The target was the sulfurtransferase TusA from Rhodobacterales: MDSVETIDATGLLCPLPVLKLRKRLKSLAPGDCIEMLADDPAAIVDVPHFCTEAGHELLAATEKSGVQVYIVRKAVADIPTP

The starting binder was a nanobody, numbered sequentially along its chain: QVQLQESGGGLVQAGGSLRLSCKASGISISDVAMTWYRQAPGKERELVALIFSGGGTTTVDSVKGRFTISRDNVQNTVYLEMNNLKPEDTAVYYCNAVVKSRREMYWGQGTQVTVSS

Predicted starting complex, target first:
């Protein structure tokens, strides 16, 4: 548990990388971070869009040699309404 | 042929402001997603801001509240307004177009931004 969990979504076409990210985030605790690798150019549109809609934080998105690396932090748990 | 030309870079003091421009040709910026990336020495190229084809925008946490992406569809130009600049914002800034339906990505040549302390 000394490193951020990594999803390898390279070789997958959208919407598959975001679907994989969404499913894995469901099992994480609020505030946890996850790393995802992707190489479909469309992911740079879909991942930020997903984070905005779901309320997750996009901490970083980097690119090297066609491989994109996303760091996403799961939304902090909402304070329960009564 | 798709071409992207950045301009507006330069030297600015910390706390200052700068506006970058990206003139596109061979593509209509209203039909695609447009992004700004930056690359500081010794670092990988990182996303800064994105404007969706529908006009919605997003920025990464490190520049949230300081940088604003916008566009002028008539001039086919994308902008990055940078306020409250810090030395760590020093980088080459790249404009990028993403054609999602074709899985294609086009890059500009970059413009240097240097923020002095």
């Amino acid at each position: 548990m000394d490193s951020v969990e990594t999803i390898d979504a390279t070789g997958l076409l959208c919407p598959l990388p975001v679907l994989k990210l969404r499913k894995r985030l469901k099992s994480l605790a609020p505030g946890d971070c996850i790393e995802m690798l992707a190489d479909d150019p469309a992911a740079i549109v879909d991942v930020p869009h997903f984070c905005t809609e779901a309320g997750h934080e996009l901490l970083a998105a980097t690119e090297k040699s066609g491989v994109q690396v996303y760091i996403v932090r799961k939304a902090v748990a909402d304070i329960p309404t009564p | 042929q798709v071409q992207l030309q950045e301009s507006g870079g330069g030297l600015v003091q910390a706390g200052g402001s700068l506006r970058l421009s990206c003139k596109a040709s061979g593509i209509s910026i209203s039909d695609v997603a447009m992004t700004w990336y930056r690359q500081a020495p010794g670092k990988e190229r990182e996303l800064v801001a994105l404007i969706f084809s529908g006009g919605g925008t997003t920025t990464v946490d490190s520049v949230k509240g300081r940088f604003t992406i916008s566009r002028d569809n008539v001039q086919n130009t994308v902008y990055l307004e940078m306020n409250n600049l810090k030395p760590e914002d020093t980088a080459v800034y790249y404009c990028n177009a993403v054609v999602k339906s074709r899985r294609e990505m086009y890059w500009g040549q970059g413009t240097q931004v240097t923020v002095s302390s």

All structures and effects described here were computed and judged at the modelled interface, not measured.

The first variant combined F52T in CDR2 with R103W in CDR3 and was predicted to impair binding severely. The binder's Phe52 had rested against target Val45 and His49, whereas the smaller threonine made no lasting contact. Tryptophan still touched target Leu13 but could not replace arginine's salt bridge to target Asp40. Either loss may have mattered, and the starting design remained the template.

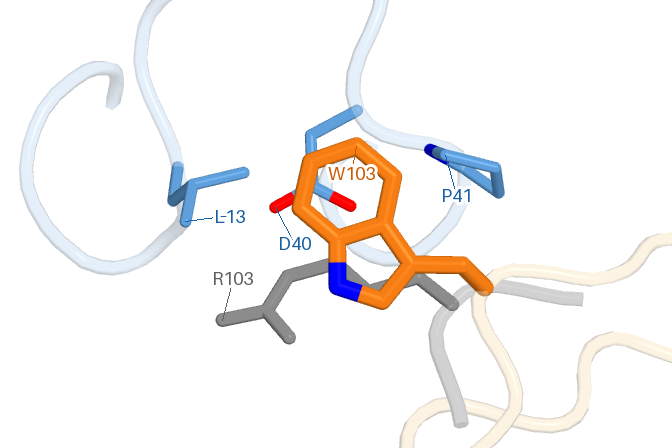
R103W is shown near target Leu13, Asp40 and Pro41, with the old side chain gray, the new one orange and target residues blue. These views use one predicted model apiece and draw its polar contacts as dashes; the discussion ignores those that don't recur across predictions.

A33G in CDR1, together with K100L in CDR3, was expected to hurt badly. Glycine lacked the methyl group that Ala33 had placed on target Val45. Leucine lay against target Ala42 and Val45 but gave up lysine's salt bridge to Asp46, a loss that the extra nonpolar contact apparently did not offset.

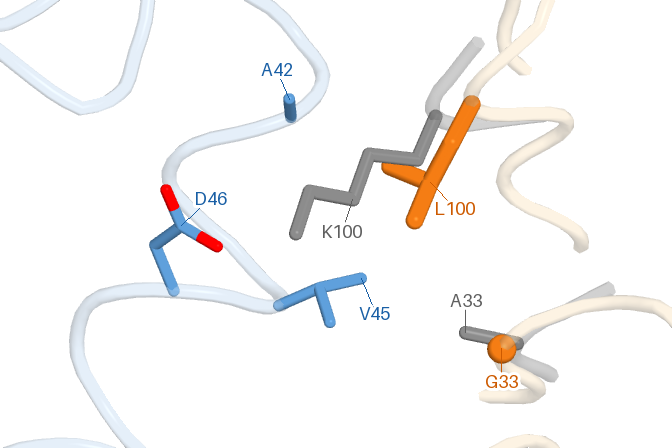
K100L and A33G are shown with target Ala42, Val45 and Asp46.

Pairing V98I with R103Y, both in CDR3, brought a large predicted drop in binding. The template's Val98 had sat on target Ile44 and Val45, and its Arg103 had paired with Asp40. The variant could not be placed reliably on the target, so no new contacts were available to explain the result.

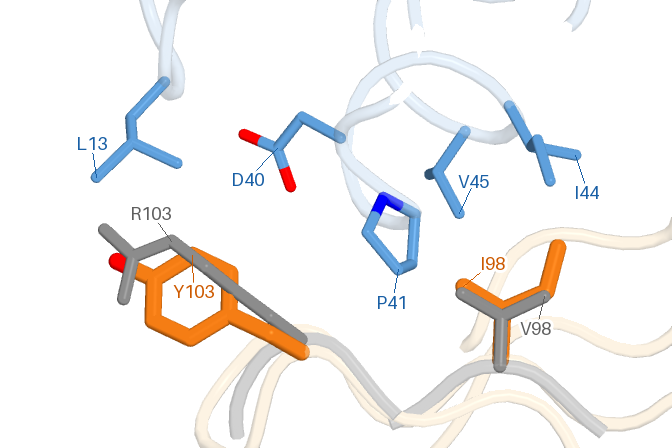
V98I and R103Y are shown with target Leu13, Asp40, Pro41, Ile44 and Val45.

F52E with the CDR3 change S101A was predicted to improve binding. Glutamate kept phenylalanine's contacts with target Val45 and His49 and added a hydrogen bond to the histidine, a natural partner for a carboxylate. The binder's Leu50 and Thr58 also settled against target Pro48. Position 101 had no stable contact before or after, making Glu52 the likelier contributor, though it was not tested alone. This variant became the template.

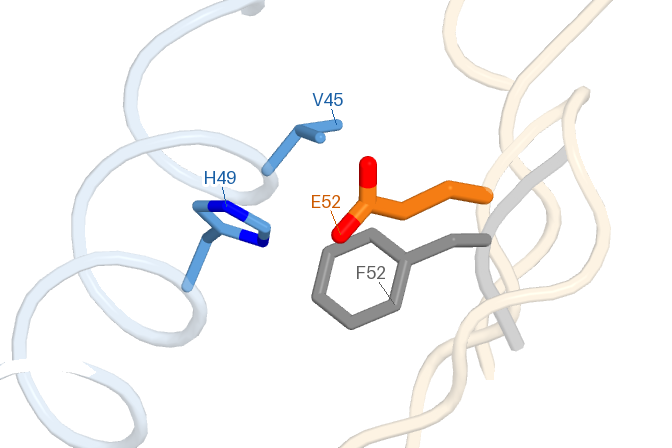
F52E is shown with target Val45 and His49.

T58A in CDR2 and V98I were together expected to help, and both were carried forward. Alanine touched target Pro48 as threonine had, and isoleucine covered the same Pro41, Ile44 and Val45 as valine. Its extra carbon may have filled that nonpolar patch better. The contacts alone did not explain the gain, since the binder's Tyr37 and Leu47 both left target Ile44.

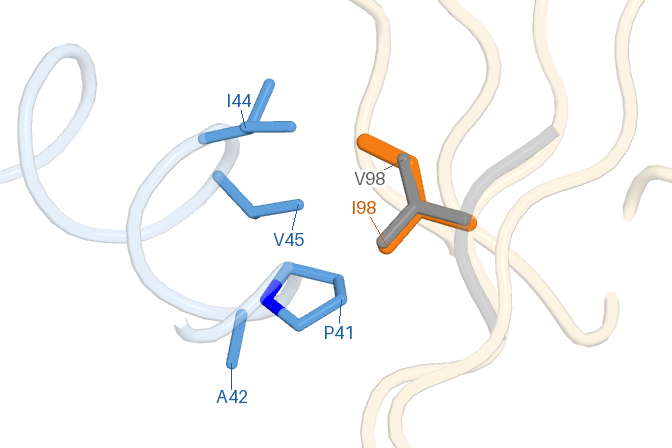
V98I is shown with target Pro41, Ala42, Ile44 and Val45.

Binding was predicted to suffer greatly from A33Y plus the CDR3 change E104F. Tyrosine touched target Val45 just as alanine had, and position 104 still only grazed Pro41. Meanwhile, the binder's Glu52 lost Val45 and its Ala58 lost Pro48, suggesting that the bulky ring at 33 nudged CDR2 away.

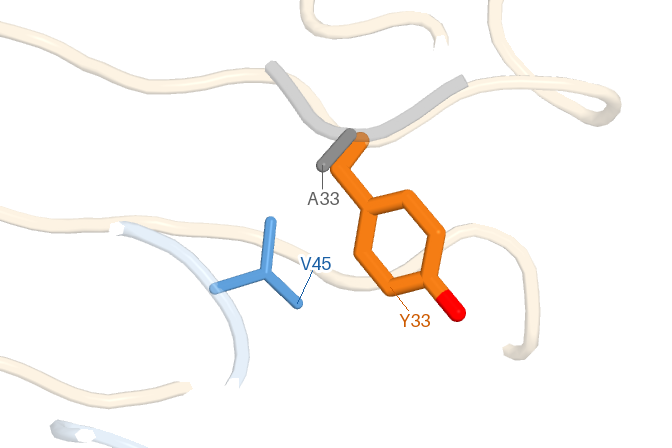
A33Y is shown with target Val45.

The combination of I98V and R103E was expected to hurt considerably. Valine retained all of isoleucine's partners, but glutamate lost arginine's contacts with target Asp40 and Pro41, keeping only Leu13. Putting a negative charge where a positive one had paired with aspartate was the more plausible problem.

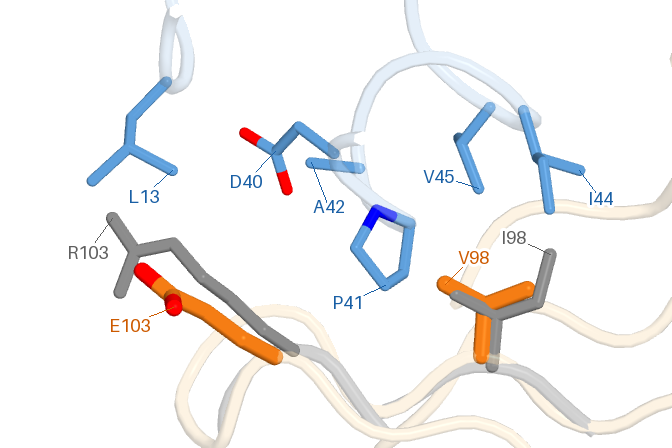
I98V and R103E are shown with target Leu13, Asp40, Pro41, Ala42, Ile44 and Val45.

E52F, made alongside M105Q in CDR3, was predicted to impair binding. The restored phenylalanine touched target Val45, Pro48 and His49 but lacked glutamate's hydrogen bond. Glutamine kept methionine's contact with target Pro41 while losing Ile44. The result fitted a preference for glutamate at 52, although the second change could also have been responsible.

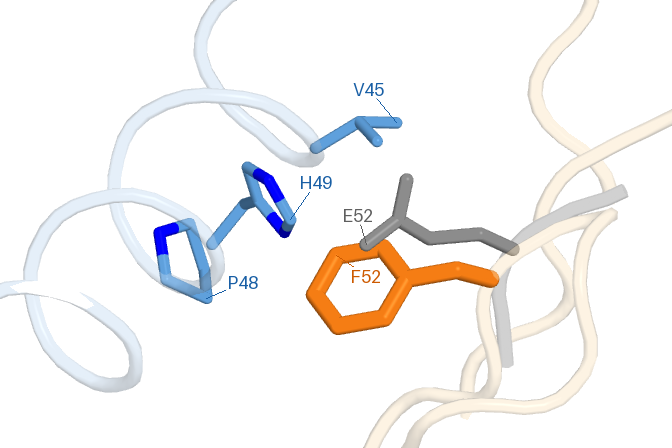
E52F is shown with target Val45, Pro48 and His49.

With L50R in CDR2 and I98Y, predicted binding fell sharply. No dependable binding arrangement emerged. In the template, Leu50 had met target Pro48 and Ile98 had met Pro41, Ile44 and Val45, so a long charged chain and a broad ring may have suited these nonpolar surfaces poorly.

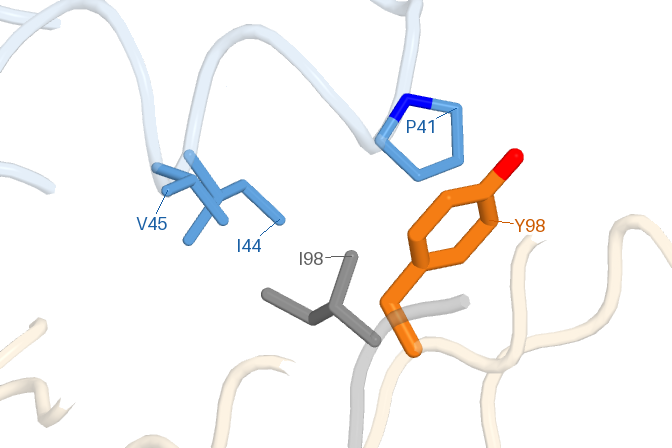
I98Y is shown with target Pro41, Ile44 and Val45, with the variant laid onto the earlier design's pose.

I98L accompanied by E104H was expected to hurt. Leucine has the same atoms as isoleucine but branches farther from the backbone, and it held only target Pro41, losing Ile44 and Val45. Histidine gave up what had been a marginal touch on Pro41. Shape at 98 therefore seemed to matter as well as hydrophobicity.

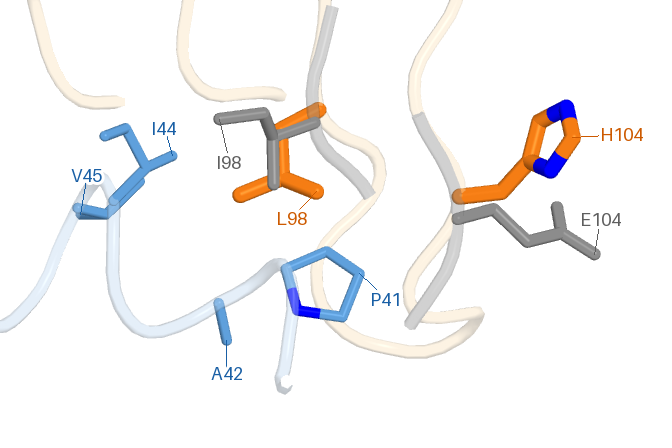
I98L and E104H are shown with target Pro41, Ala42, Ile44 and Val45.

A variant carrying K100H and R103S was predicted to impair binding strongly. Histidine reached target Cys14 and hydrogen-bonded to Asp46, while serine hydrogen-bonded to Asp40 but lost Leu13. Two salt bridges had thus become hydrogen bonds, and the binder's Ile98 and Met105 also slipped off Pro41. Polarity without a full positive charge was apparently a poor substitute.

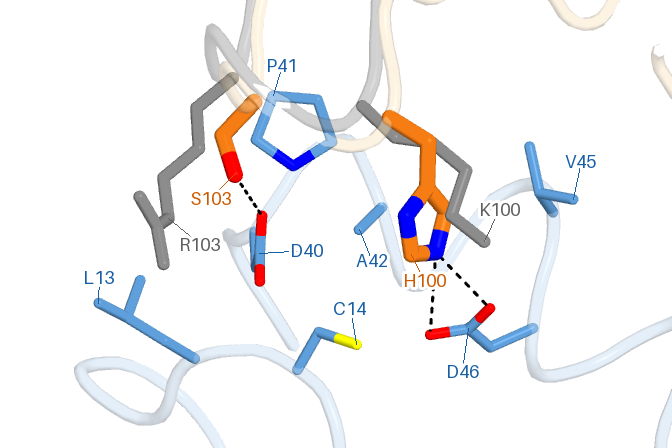
K100H and R103S are shown with target Leu13, Cys14, Asp40, Pro41, Ala42, Val45 and Asp46.

A33V and E52M were jointly expected to hurt a great deal. Valine reached only target Val45, as alanine had. Methionine also kept Val45, but lost both glutamate's packing and its hydrogen bond with His49. Losing the histidine, crowding position 33, or both could have accounted for the decline.

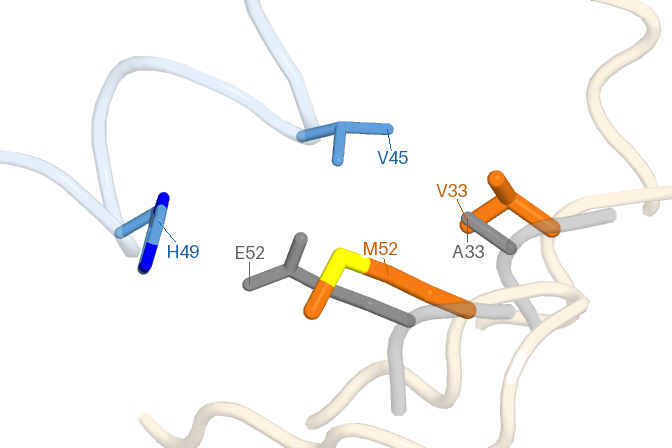
E52M and A33V are shown with target Val45 and His49.

For T35S in CDR1 with R103N, the prediction was much weaker binding. Threonine had merely brushed target Ile44, so serine had little contact to lose. Asparagine, shorter than arginine and uncharged, kept target Pro41 but reached neither Leu13 nor Asp40, which made it the likelier cause.

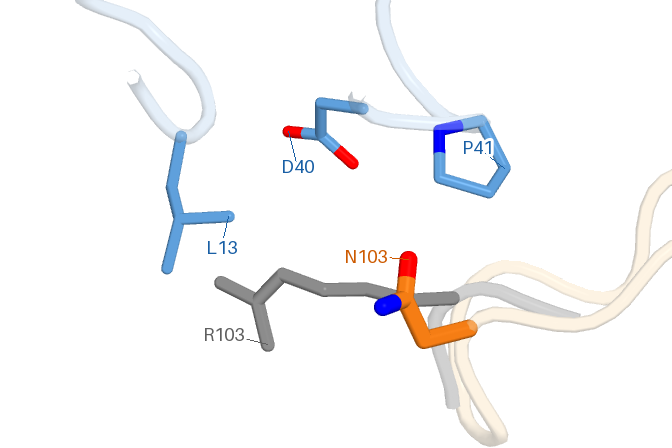
R103N is shown with target Leu13, Asp40 and Pro41.

Making A58G and I98V was predicted to impair binding. Glycine no longer touched target Pro48, and valine kept Pro41 and Ile44 but lost Val45. The binder's Ala33 also left Val45, and its Glu52 stopped packing against His49. Trimming both side chains seemed to loosen the fit along the target helix.

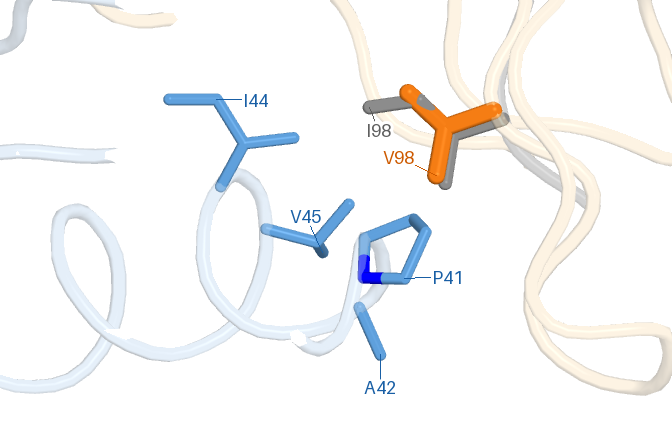
I98V is shown with target Pro41, Ala42, Ile44 and Val45.

K100Y with R103Y was expected to hurt substantially. Tyr100 preserved lysine's contacts with target Ala42 and Val45 but not the salt bridge to Asp46. Tyr103 lost Leu13 and Asp40 and scarcely reached Pro41. Aromatic bulk apparently could not stand in for positive charge beside these aspartates.

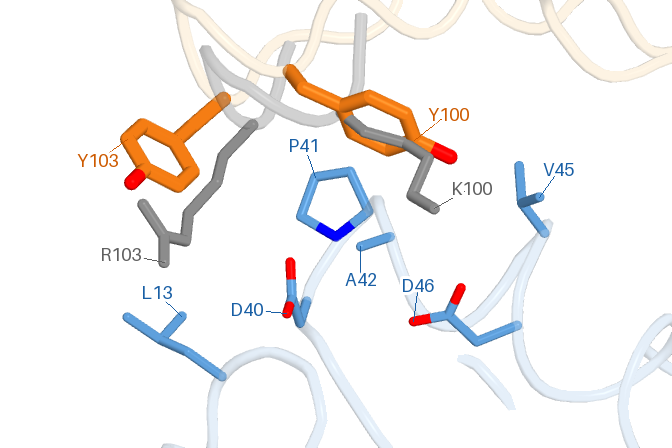
K100Y and R103Y are shown with target Leu13, Asp40, Pro41, Ala42, Val45 and Asp46.

A58S together with M105R was predicted to improve binding, and both changes were kept. Serine preserved alanine's contact with target Pro48 and added hydrogen bonds to that residue's backbone and to target Thr52. Arginine lay against Pro41 and Ile44 as methionine had, while its charged tip formed a salt bridge with target Glu63, which the binder's Tyr37 now also hydrogen-bonded. Both changes added polar bonds without sacrificing packing, which probably outweighed Arg103 losing contact with Asp40.

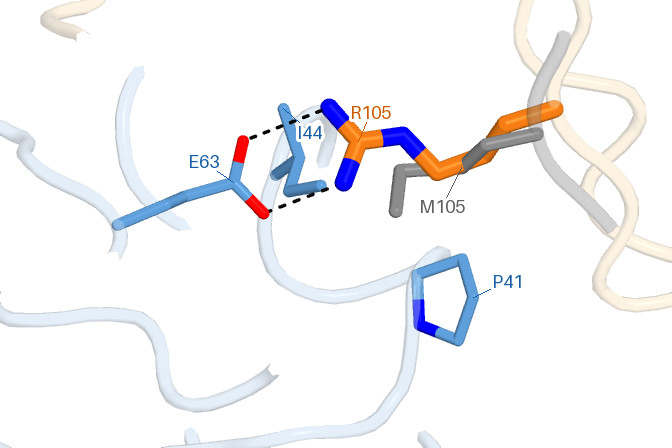
M105R is shown with target Pro41, Ile44 and Glu63.

That variant was the best overall. It carried F52E, T58S, V98I, S101A and M105R, had a confidently modelled interface, and was predicted to bind far better than the starting design: QVQLQESGGGLVQAGGSLRLSCKASGISISDVAMTWYRQAPGKERELVALIESGGGTSTVDSVKGRFTISRDNVQNTVYLEMNNLKPEDTAVYYCNAIVKARRERYWGQGTQVTVSS

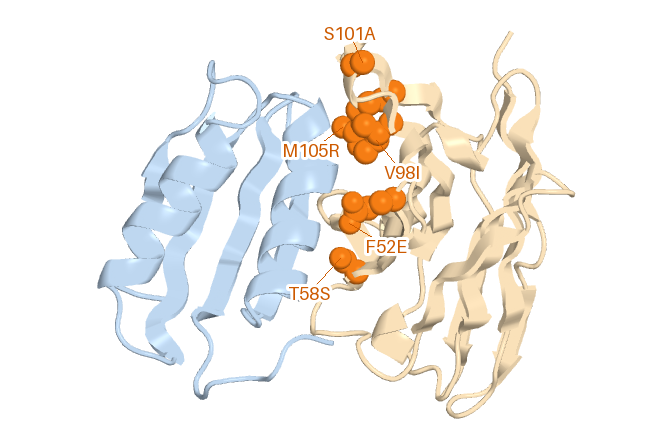
The whole final complex is shown with the target pale blue, the binder pale orange and the side chains that differ from the start as orange spheres.

The predictions favored a binder that covered the target's nonpolar helical patch of Pro41, Ile44, Val45 and Pro48 with compact side chains: alanine at 33, leucine at 50 and isoleucine at 98. Around that patch, they favored glutamate at 52 for target His49, serine at 58 for target Pro48 and Thr52, lysine at 100 for Asp46, and arginine at 105 for Glu63. Arginine was also preferred at 103, though perhaps as much for its reach to Leu13 and Pro41 as for its Asp40 salt bridge, which the final model lacked. The unchanged framework residues Arg45, Leu47 and Asp61 supplied backbone hydrogen bonds to target Glu63, Ala61 and Leu58.

The predictions disfavored replacing Lys100 or Arg103, putting aromatic rings at 33 or 98, and shrinking 33 or 58 to glycine. Because every variant carried two changes, these preferences were inferences from pairs rather than isolated effects.